# Reshaping a nanobody against the toxin RelE

The starting design was a nanobody (VHH) of 119 residues, modelled against the bacterial toxin RelE.

Target sequence: MYELILSPDAEKALSKLQRSDRKLFKQIASAIDQLAGDPFLGKPLVENLKGFHSYRVRDYRILYEIENKFLRVLILQIQHRKEVYR

Starting nanobody: QVQLVESGGGLVQPGGSLRLSCAASGFTISDYSMYWVRQAPGKGPEWLSHMSVYDGSTKYTDSVKGRFTISRDNAKNTLYLQMNSLKPDDTAVYYCVAFRLLPGVRTYWGQGTQVTVSS

Predicted starting complex, target first:
Amino acid sequence: MYELILSPDAEKALSKLQRSDRKLFKQIASAIDQLAGDPFLGKPLVENLKGFHSYRVRDYRILYEIENKFLRVLILQIQHRKEVYR
Amino acid sequence: QVQLVESGGGLVQPGGSLRLSCAASGFTISDYSMYWVRQAPGKGPEWLSHMSVYDGSTKYTDSVKGRFTISRDNAKNTLYLQMNSLKPDDTAVYYCVAFRLLPGVRTYWGQGTQVTVSS
């Protein structure tokens, strides 16, 4: 299991979801929970986002980075798909 | 004051069975997502099984699916791993892990219990 770190943006997004959409929060939190166990479940990104991974939950995307040298997963963004640069 | 204590490891022949226990104190395991993780000599940690706090689901890595079963007894504040059809490749130190995302990320590890599968 990897050490999981939430960026300030990701933590804010999660806390907002917890208050405003409990069902979606549980789905996204469950996905992050699984990524902490196996961060290679998401798709590696290419081109200008090479080095990052993405995991999709409904209409949202979890953008994250795997620091395999330190056994860490950095959850960077949790955003609606229209607002996440491809 | 928070503690996870694994027990039930040992030496077993191939094809045999073991049941691991993980007793928690200082927190309530039903408030956490729970994992079983193993580490074989000279290898990195491998997650095996997961019980989600969010939807109650259990998941397994492919190498143990159908052979291992995660369960818990909330009254005893204890997590279990039933291991059947054990193979030499299952030899490792087995850890119980508790994980919480909010408020603030929290991860607790047990000390580990050795499982050795050898003929």

Residues are numbered sequentially along each chain, without an antibody numbering scheme. All structures and binding outcomes here are computational predictions, and none was measured.

The nanobody sat across a RelE helix and its neighbouring strands. Its S33 and Y35, in CDR1, hydrogen-bonded to the target's D33, while H50, Y54 and K59 of CDR2 lay along that helix. Framework W47 rested on RelE's G37 and D38. CDR3 placed F99, L101, L102 and V105 against a largely hydrophobic patch that included RelE's L4, L6, L14, F25 and I32. Each round altered the working design, the best nanobody so far, and was compared with it.

## Round 1: L101->V

L101, in CDR3, packed against RelE's L6, L14, A29 and I32. With valine there, predicted binding was weaker. No reliable pose emerged, but the shorter side chain may have underfilled this hydrophobic pocket.

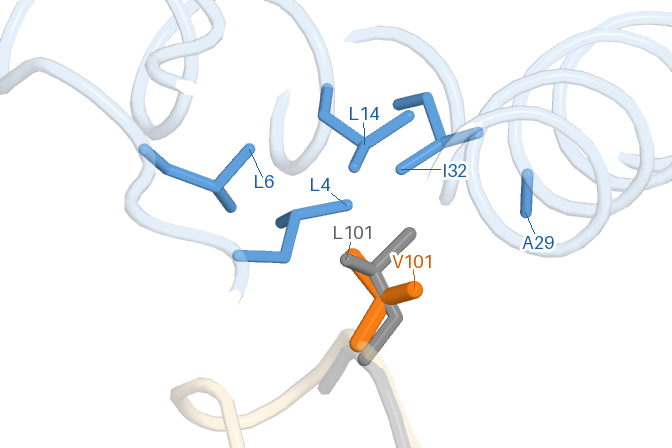
L101->V near RelE's L6, L14, A29 and I32, with the old side chain gray, the new one orange and target residues blue. The close-ups each come from a single predicted structure, whose polar contacts are dashed; the text goes by what most predictions agree on, which may be fewer bonds.

## Round 2: Y35->F + Y54->T

Y35 touched RelE's M1 and hydrogen-bonded to its D33 backbone, while Y54 covered the target's F25, K26, A29, S30 and D33. The pair was predicted to weaken binding greatly. The pose was uncertain. Losing the broad ring at 54 is a plausible cause, though the replacements were not separated.

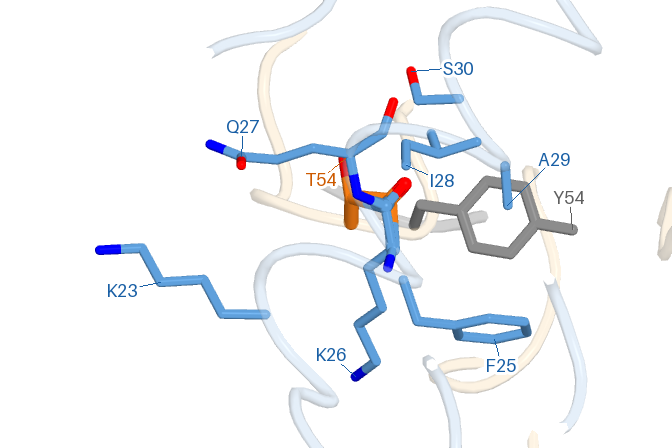
Y54->T beside RelE's F25, K26, A29 and S30.

## Round 3: Y35->V + T58->I

Y35 lay against RelE's M1 and D33, whereas T58 in CDR2 had no lasting target contact. This variant was expected to be a stronger binder and became the working design.

V35 only grazed M1, and I58 stayed clear of the target. Elsewhere, the nanobody's D55 gained a hydrogen bond to RelE's S30, its G104 backbone gained one to E11, and L101 left L6. A small resettling of the interface may explain the gain, which cannot be assigned to either replacement.

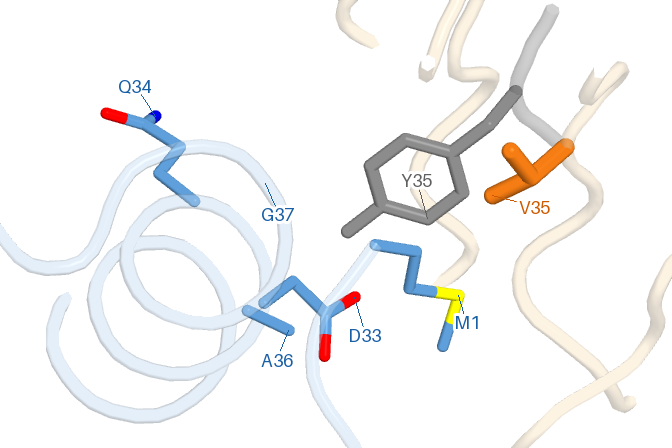
Y35->V near RelE's M1, D33 and G37.

## Round 4: Y54->F + K59->L

Y54 lay along the RelE helix, and K59 both packed against and hydrogen-bonded to the target's Q34. Predicted binding was far weaker. No pose could be trusted. Both replacements removed polar groups from CDR2, so either or both could have mattered.

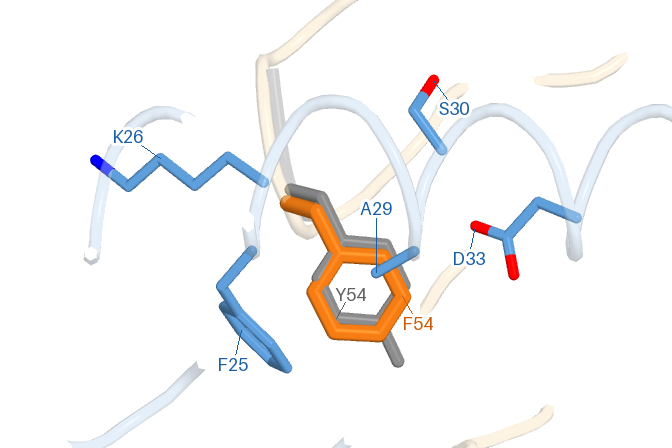
Y54->F beside RelE's F25, K26, A29, S30 and D33.

## Round 5: S33->R + L102->Q

The nanobody's S33 hydrogen-bonded to RelE's D33, and L102 in CDR3 contacted the target's E11, L14, S15 and F25. The result was expected to be a much weaker binder, and its placement was unresolved. Arginine may have been too large despite its complementary charge, and glutamine may have suited the hydrophobic L14 and F25 poorly.

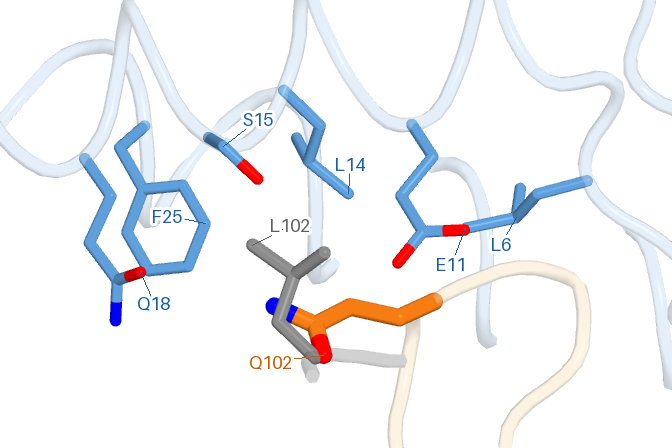
L102->Q laid onto the earlier design's pose, near RelE's E11, L14, S15 and F25.

## Round 6: L101->M

L101 now nestled among RelE's L14, A29 and I32. Methionine was predicted to weaken binding sharply, and gave no dependable pose. Since valine and methionine are both hydrophobic, the pocket probably favored leucine's particular length and branching.

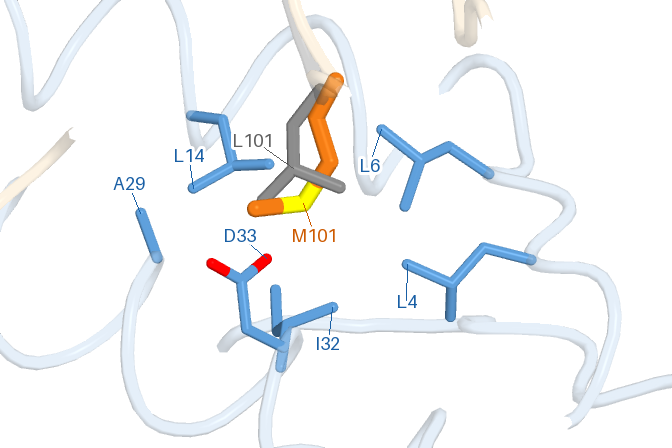
L101->M near RelE's L14, A29 and I32.

## Round 7: S57->H

S57, in CDR2, just brushed RelE's S30. Predicted binding was essentially unchanged, and the working design kept serine. Histidine made no persistent contact, suggesting a peripheral position with room to spare.

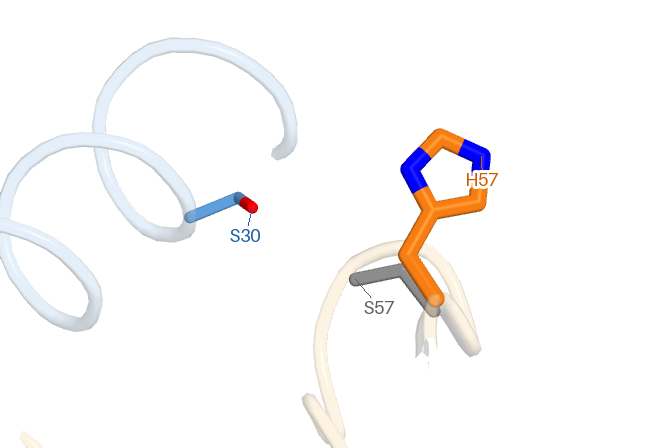
S57->H near RelE's S30.

## Round 8: F99->L

F99, in CDR3, packed against RelE's M1, L4 and D33. Leucine was predicted to strengthen binding and was carried forward.

L99 retained only the D33 contact, but framework V37 now reached RelE's M1, and S52 in CDR2 hydrogen-bonded to the target's S30. The smaller hydrophobic side chain may have let the surrounding surfaces settle closer.

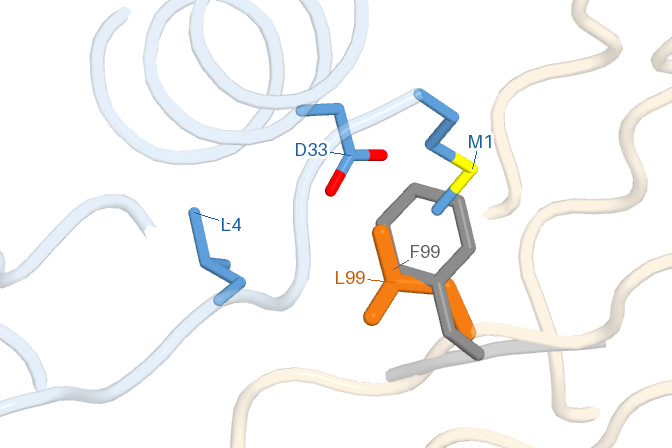
F99->L near RelE's M1, L4 and D33.

## Round 9: Y54->V + L102->D

Y54 touched RelE's F25, K26, A29 and D33, and L102 touched its E11, L14 and F25. Together the replacements made predicted binding much weaker. The pose was unreliable, but valine offers less surface than tyrosine, and aspartate would bring negative charge beside E11 and a hydrophobic patch.

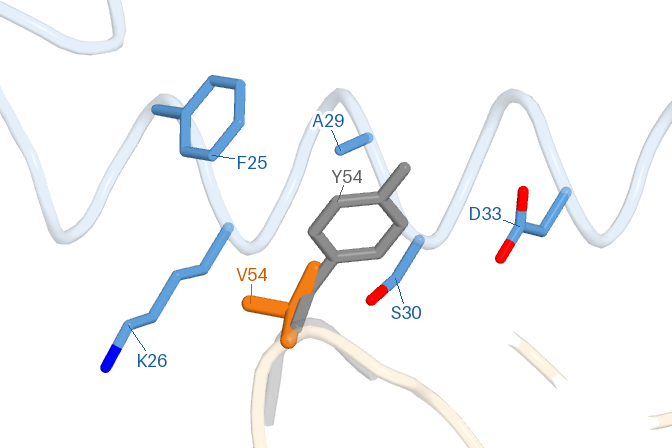
Y54->V laid onto the earlier design's pose, beside RelE's F25, K26, A29 and D33.

## Round 10: L99->R + L101->I

L99 rested on RelE's D33, and L101 on its L14, A29 and I32. This combination was expected to be a far weaker binder.

R99 packed against M1 and L4, formed a salt bridge with D33 and hydrogen-bonded to its backbone. I101 kept leucine's partners. The nanobody's Y54 gained contact with RelE's S30, but H50 lost its hydrogen bond to D33. The contacts alone hardly explain so large a drop. Burying arginine or changing the branching at 101 may have been costly.

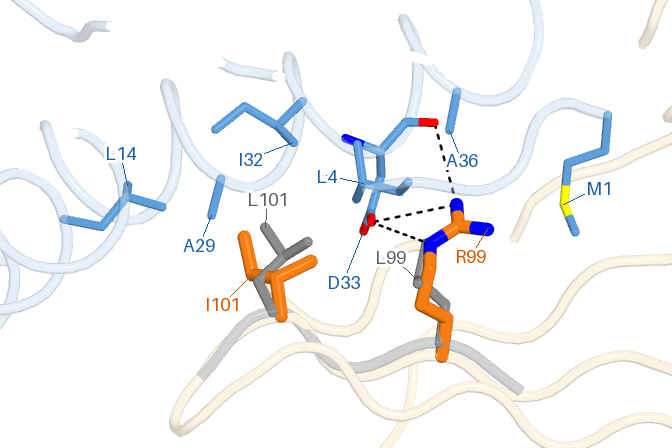
L99->R + L101->I among RelE's M1, L4, L14, A29, I32 and D33.

## Round 11: V35->F

V35, in CDR1, had no consistent contact with RelE. With phenylalanine, predicted binding was stronger, and this became the working design.

F35 packed against the target's M1 and D33, and L102 regained contact with RelE's S15. The ring probably filled space that valine had left empty. This also pointed toward Y54->T as the likelier liability in round 2, although the surrounding sequence differed.

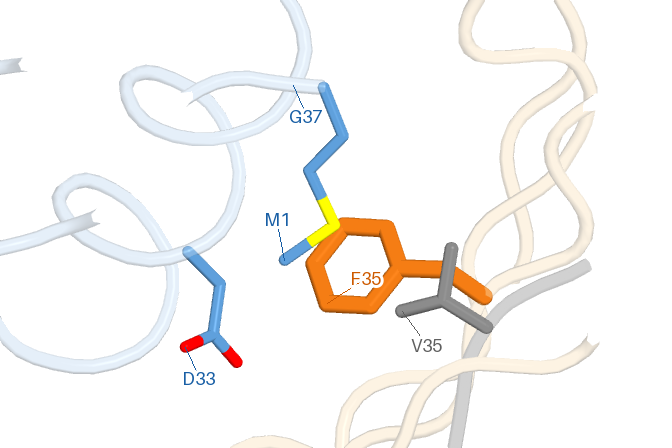
V35->F near RelE's M1, D33 and G37.

## Round 12: T28->S

T28, in CDR1, lay away from the target. Serine left predicted binding about the same and was not adopted. It made no lasting contact either, so the missing methyl group probably mattered little.

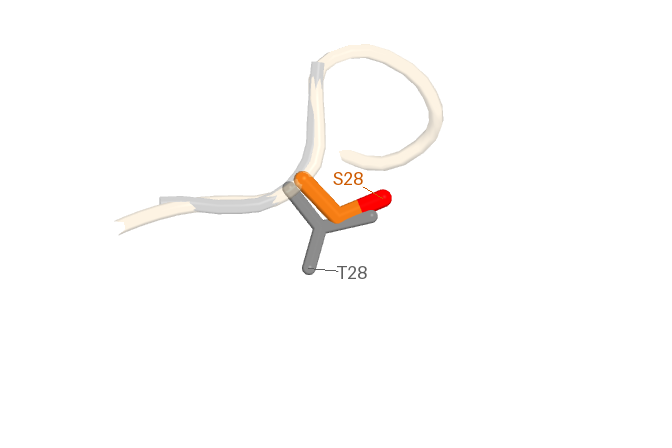
T28->S, with no target residue close enough to be drawn.

## Round 13: F35->A + Y54->G

F35 contacted RelE's M1 and D33, while Y54 spanned the helix face from F25 to D33. Replacing both was predicted to weaken binding severely. No convincing pose remained, presumably because much of the packing surface went with the rings.

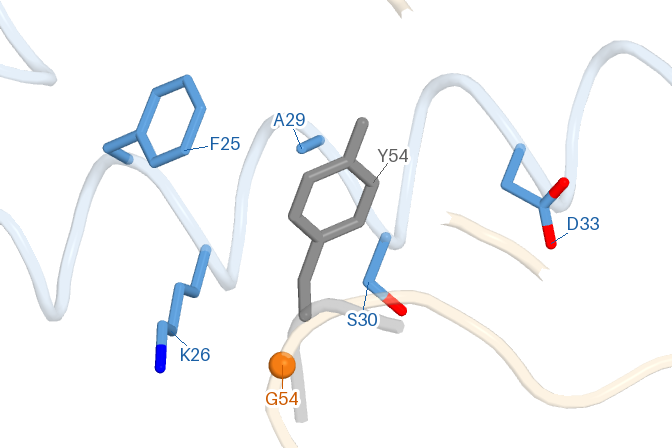
Y54->G beside RelE's F25, K26, A29, S30 and D33.

## Round 14: S52->H

S52 hydrogen-bonded to RelE's S30. The histidine variant was expected to be a much weaker binder.

H52 packed on the target's A29 and S30 and hydrogen-bonded to D33 and to the backbone of K26 and S30. However, the nanobody's Y54 lost contact with D33, D55 lost its bond to S30, and L102 left S15. The larger side chain seems to have made its contacts by displacing its neighbours.

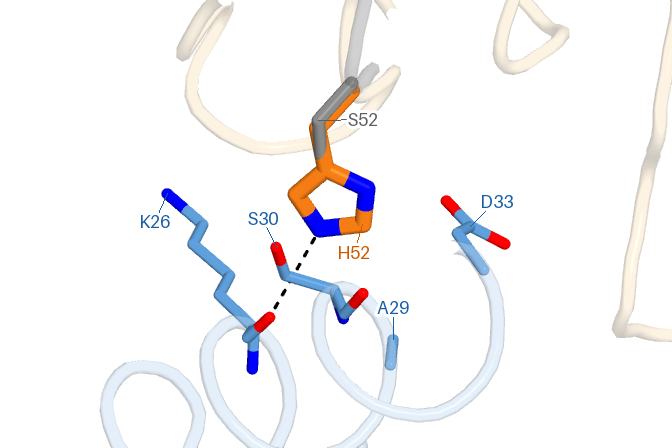
S52->H near RelE's K26, A29, S30 and D33.

## Round 15: F35->L + Y54->W

F35 and Y54 both touched RelE's D33, with F35 also on M1 and Y54 on F25, K26, A29 and S30. Predicted binding became far weaker.

L35 kept only M1. W54 packed on F25, K26 and A29 and hydrogen-bonded to D33. The nanobody's K59 gained a bond to RelE's Q34 and W109 reached M1, but V37 left M1, L102 left S15, and G104 lost its bond to E11. Such scattered changes suggest a shifted fit, for which either replacement could be responsible.

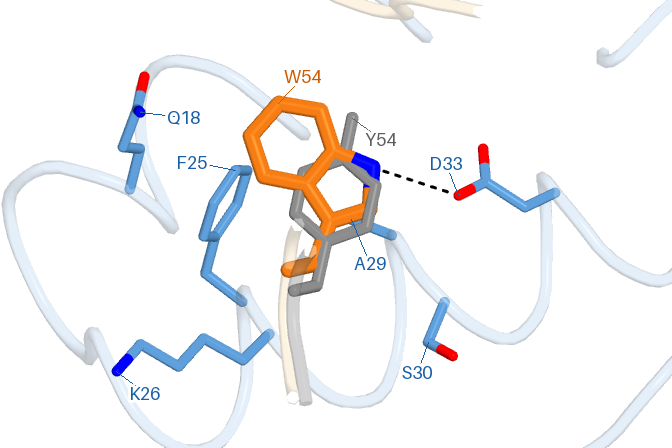
Y54->W beside RelE's F25, K26, A29, S30 and D33.

## Round 16: L102->F + G104->V

In CDR3, L102 contacted RelE's E11, L14, S15 and F25, and the G104 backbone hydrogen-bonded to E11. These replacements were predicted to weaken binding.

F102 lay against S15, Q18 and F25, while V104 made no stable contact. The nanobody's L101 traded RelE's L14 for L4, and V105 lost L4. The added bulk may have drawn the loop away from L14.

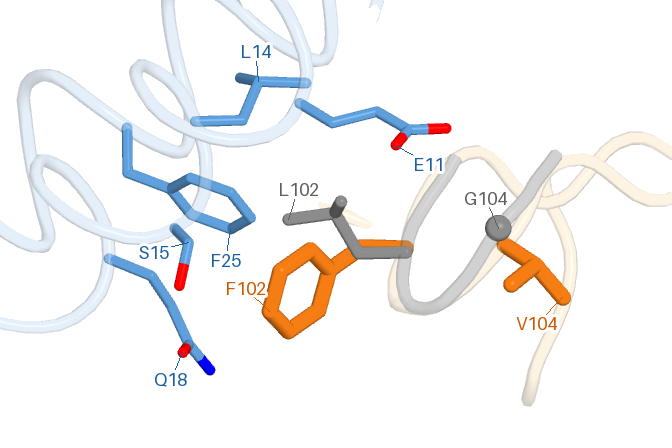
L102->F + G104->V near RelE's E11, L14, S15, Q18 and F25.

## Round 17: F35->Y + L99->R

F35 and L99 both packed against RelE's M1 and D33, and L99 by now touched L4 as well. The variant was expected to be a weaker binder.

Y35 touched M1 and hydrogen-bonded to the D33 backbone. R99 packed on L4 and bonded to the backbone of RelE's Y2. The nanobody's W109 reached M1, but L102 left S15 and H50 lost its bond to D33. That bond also vanished in round 10, hinting that arginine at 99 disturbed it, although arginine was never tried alone.

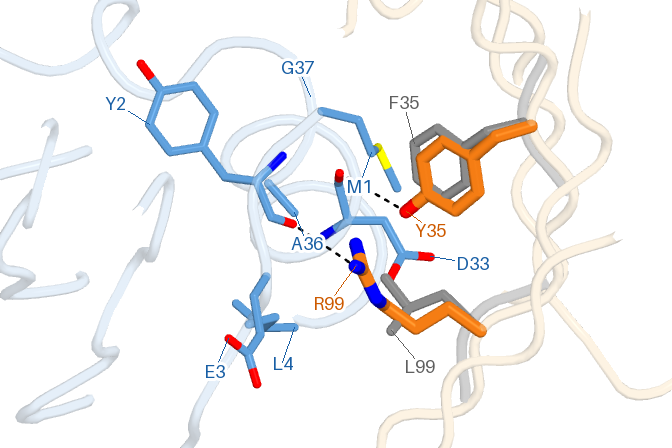
F35->Y + L99->R near RelE's M1, Y2, L4 and D33.

## Round 18: G104->L

G104 hydrogen-bonded to RelE's E11 through its backbone. Leucine made little difference to predicted binding, and glycine was retained. L104 only skimmed E11, while L102 exchanged the target's E11 and S15 for Q18. This tolerance of bulk made L102->F the likelier cause of the decline in round 16.

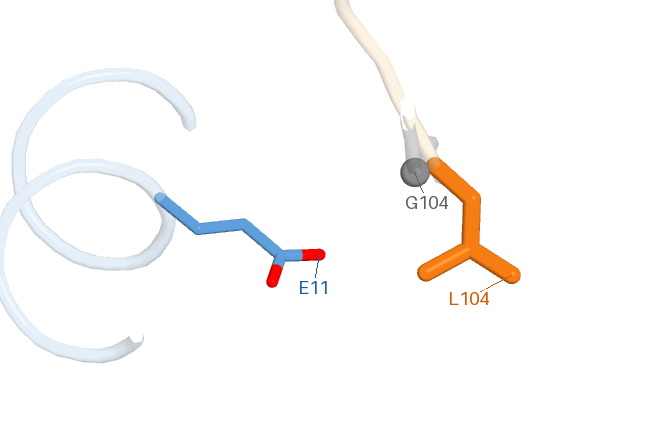
G104->L beside RelE's E11.

## Round 19: G104->A

G104, with its backbone bond to RelE's E11, was next replaced by alanine. Predicted binding was again comparable, so the working design stood.

A104 scarcely met E11. The nanobody's W47 gained RelE's D38 and W109 gained M1, while D55 lost its bond to S30 and L102 left E11 and S15. The E11 hydrogen bond therefore appeared dispensable.

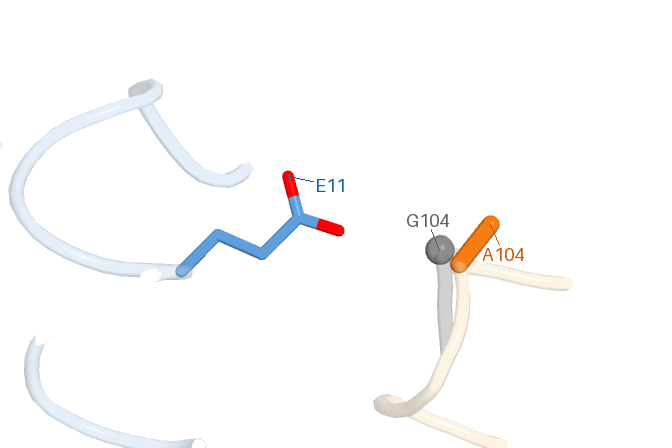
G104->A beside RelE's E11.

## What the predictions favor against RelE

The best design came from round 11 and differed from the start by Y35->F + T58->I + F99->L. It had a confidently modelled interface, and its predicted binding was far stronger than that of the starting nanobody.

Final nanobody: QVQLVESGGGLVQPGGSLRLSCAASGFTISDYSMFWVRQAPGKGPEWLSHMSVYDGSIKYTDSVKGRFTISRDNAKNTLYLQMNSLKPDDTAVYYCVALRLLPGVRTYWGQGTQVTVSS

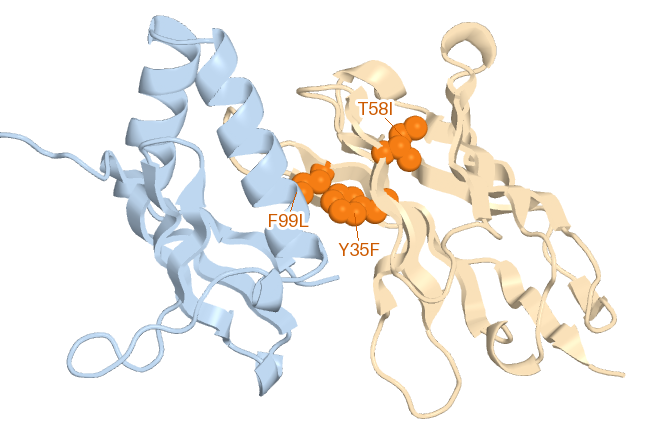
The whole final complex, with RelE pale blue, the nanobody pale orange and side chains that differ from the start as orange spheres.

The predictions favor hydrophobic side chains of closely matched shape. Phenylalanine at nanobody position 35 and leucine at 99 suit the surface around RelE's M1 and D33. Leucine at 101 fits among the target's L14, A29 and I32, where even valine or methionine was unfavorable. L102 against L14 and F25, and Y54 along the helix, also look worth keeping. Every variant that replaced them had weaker predicted binding, though always with a second edit present.

The polar contacts center on RelE's D33, bonded by the nanobody's S33 and H50, and on RelE's S30, bonded by S52 and D55. Position 52 appears to need a small side chain. Nanobody positions 28, 57 and 104 tolerated the replacements made there alone, and the contribution of I58 remains unresolved.

The predictions argue against crowding position 52 and, less directly, against arginine at 33 or 99 and polar or bulkier residues at 102. New hydrogen bonds, and even a salt bridge, did not improve predicted binding when they came with the loss of existing contacts around D33.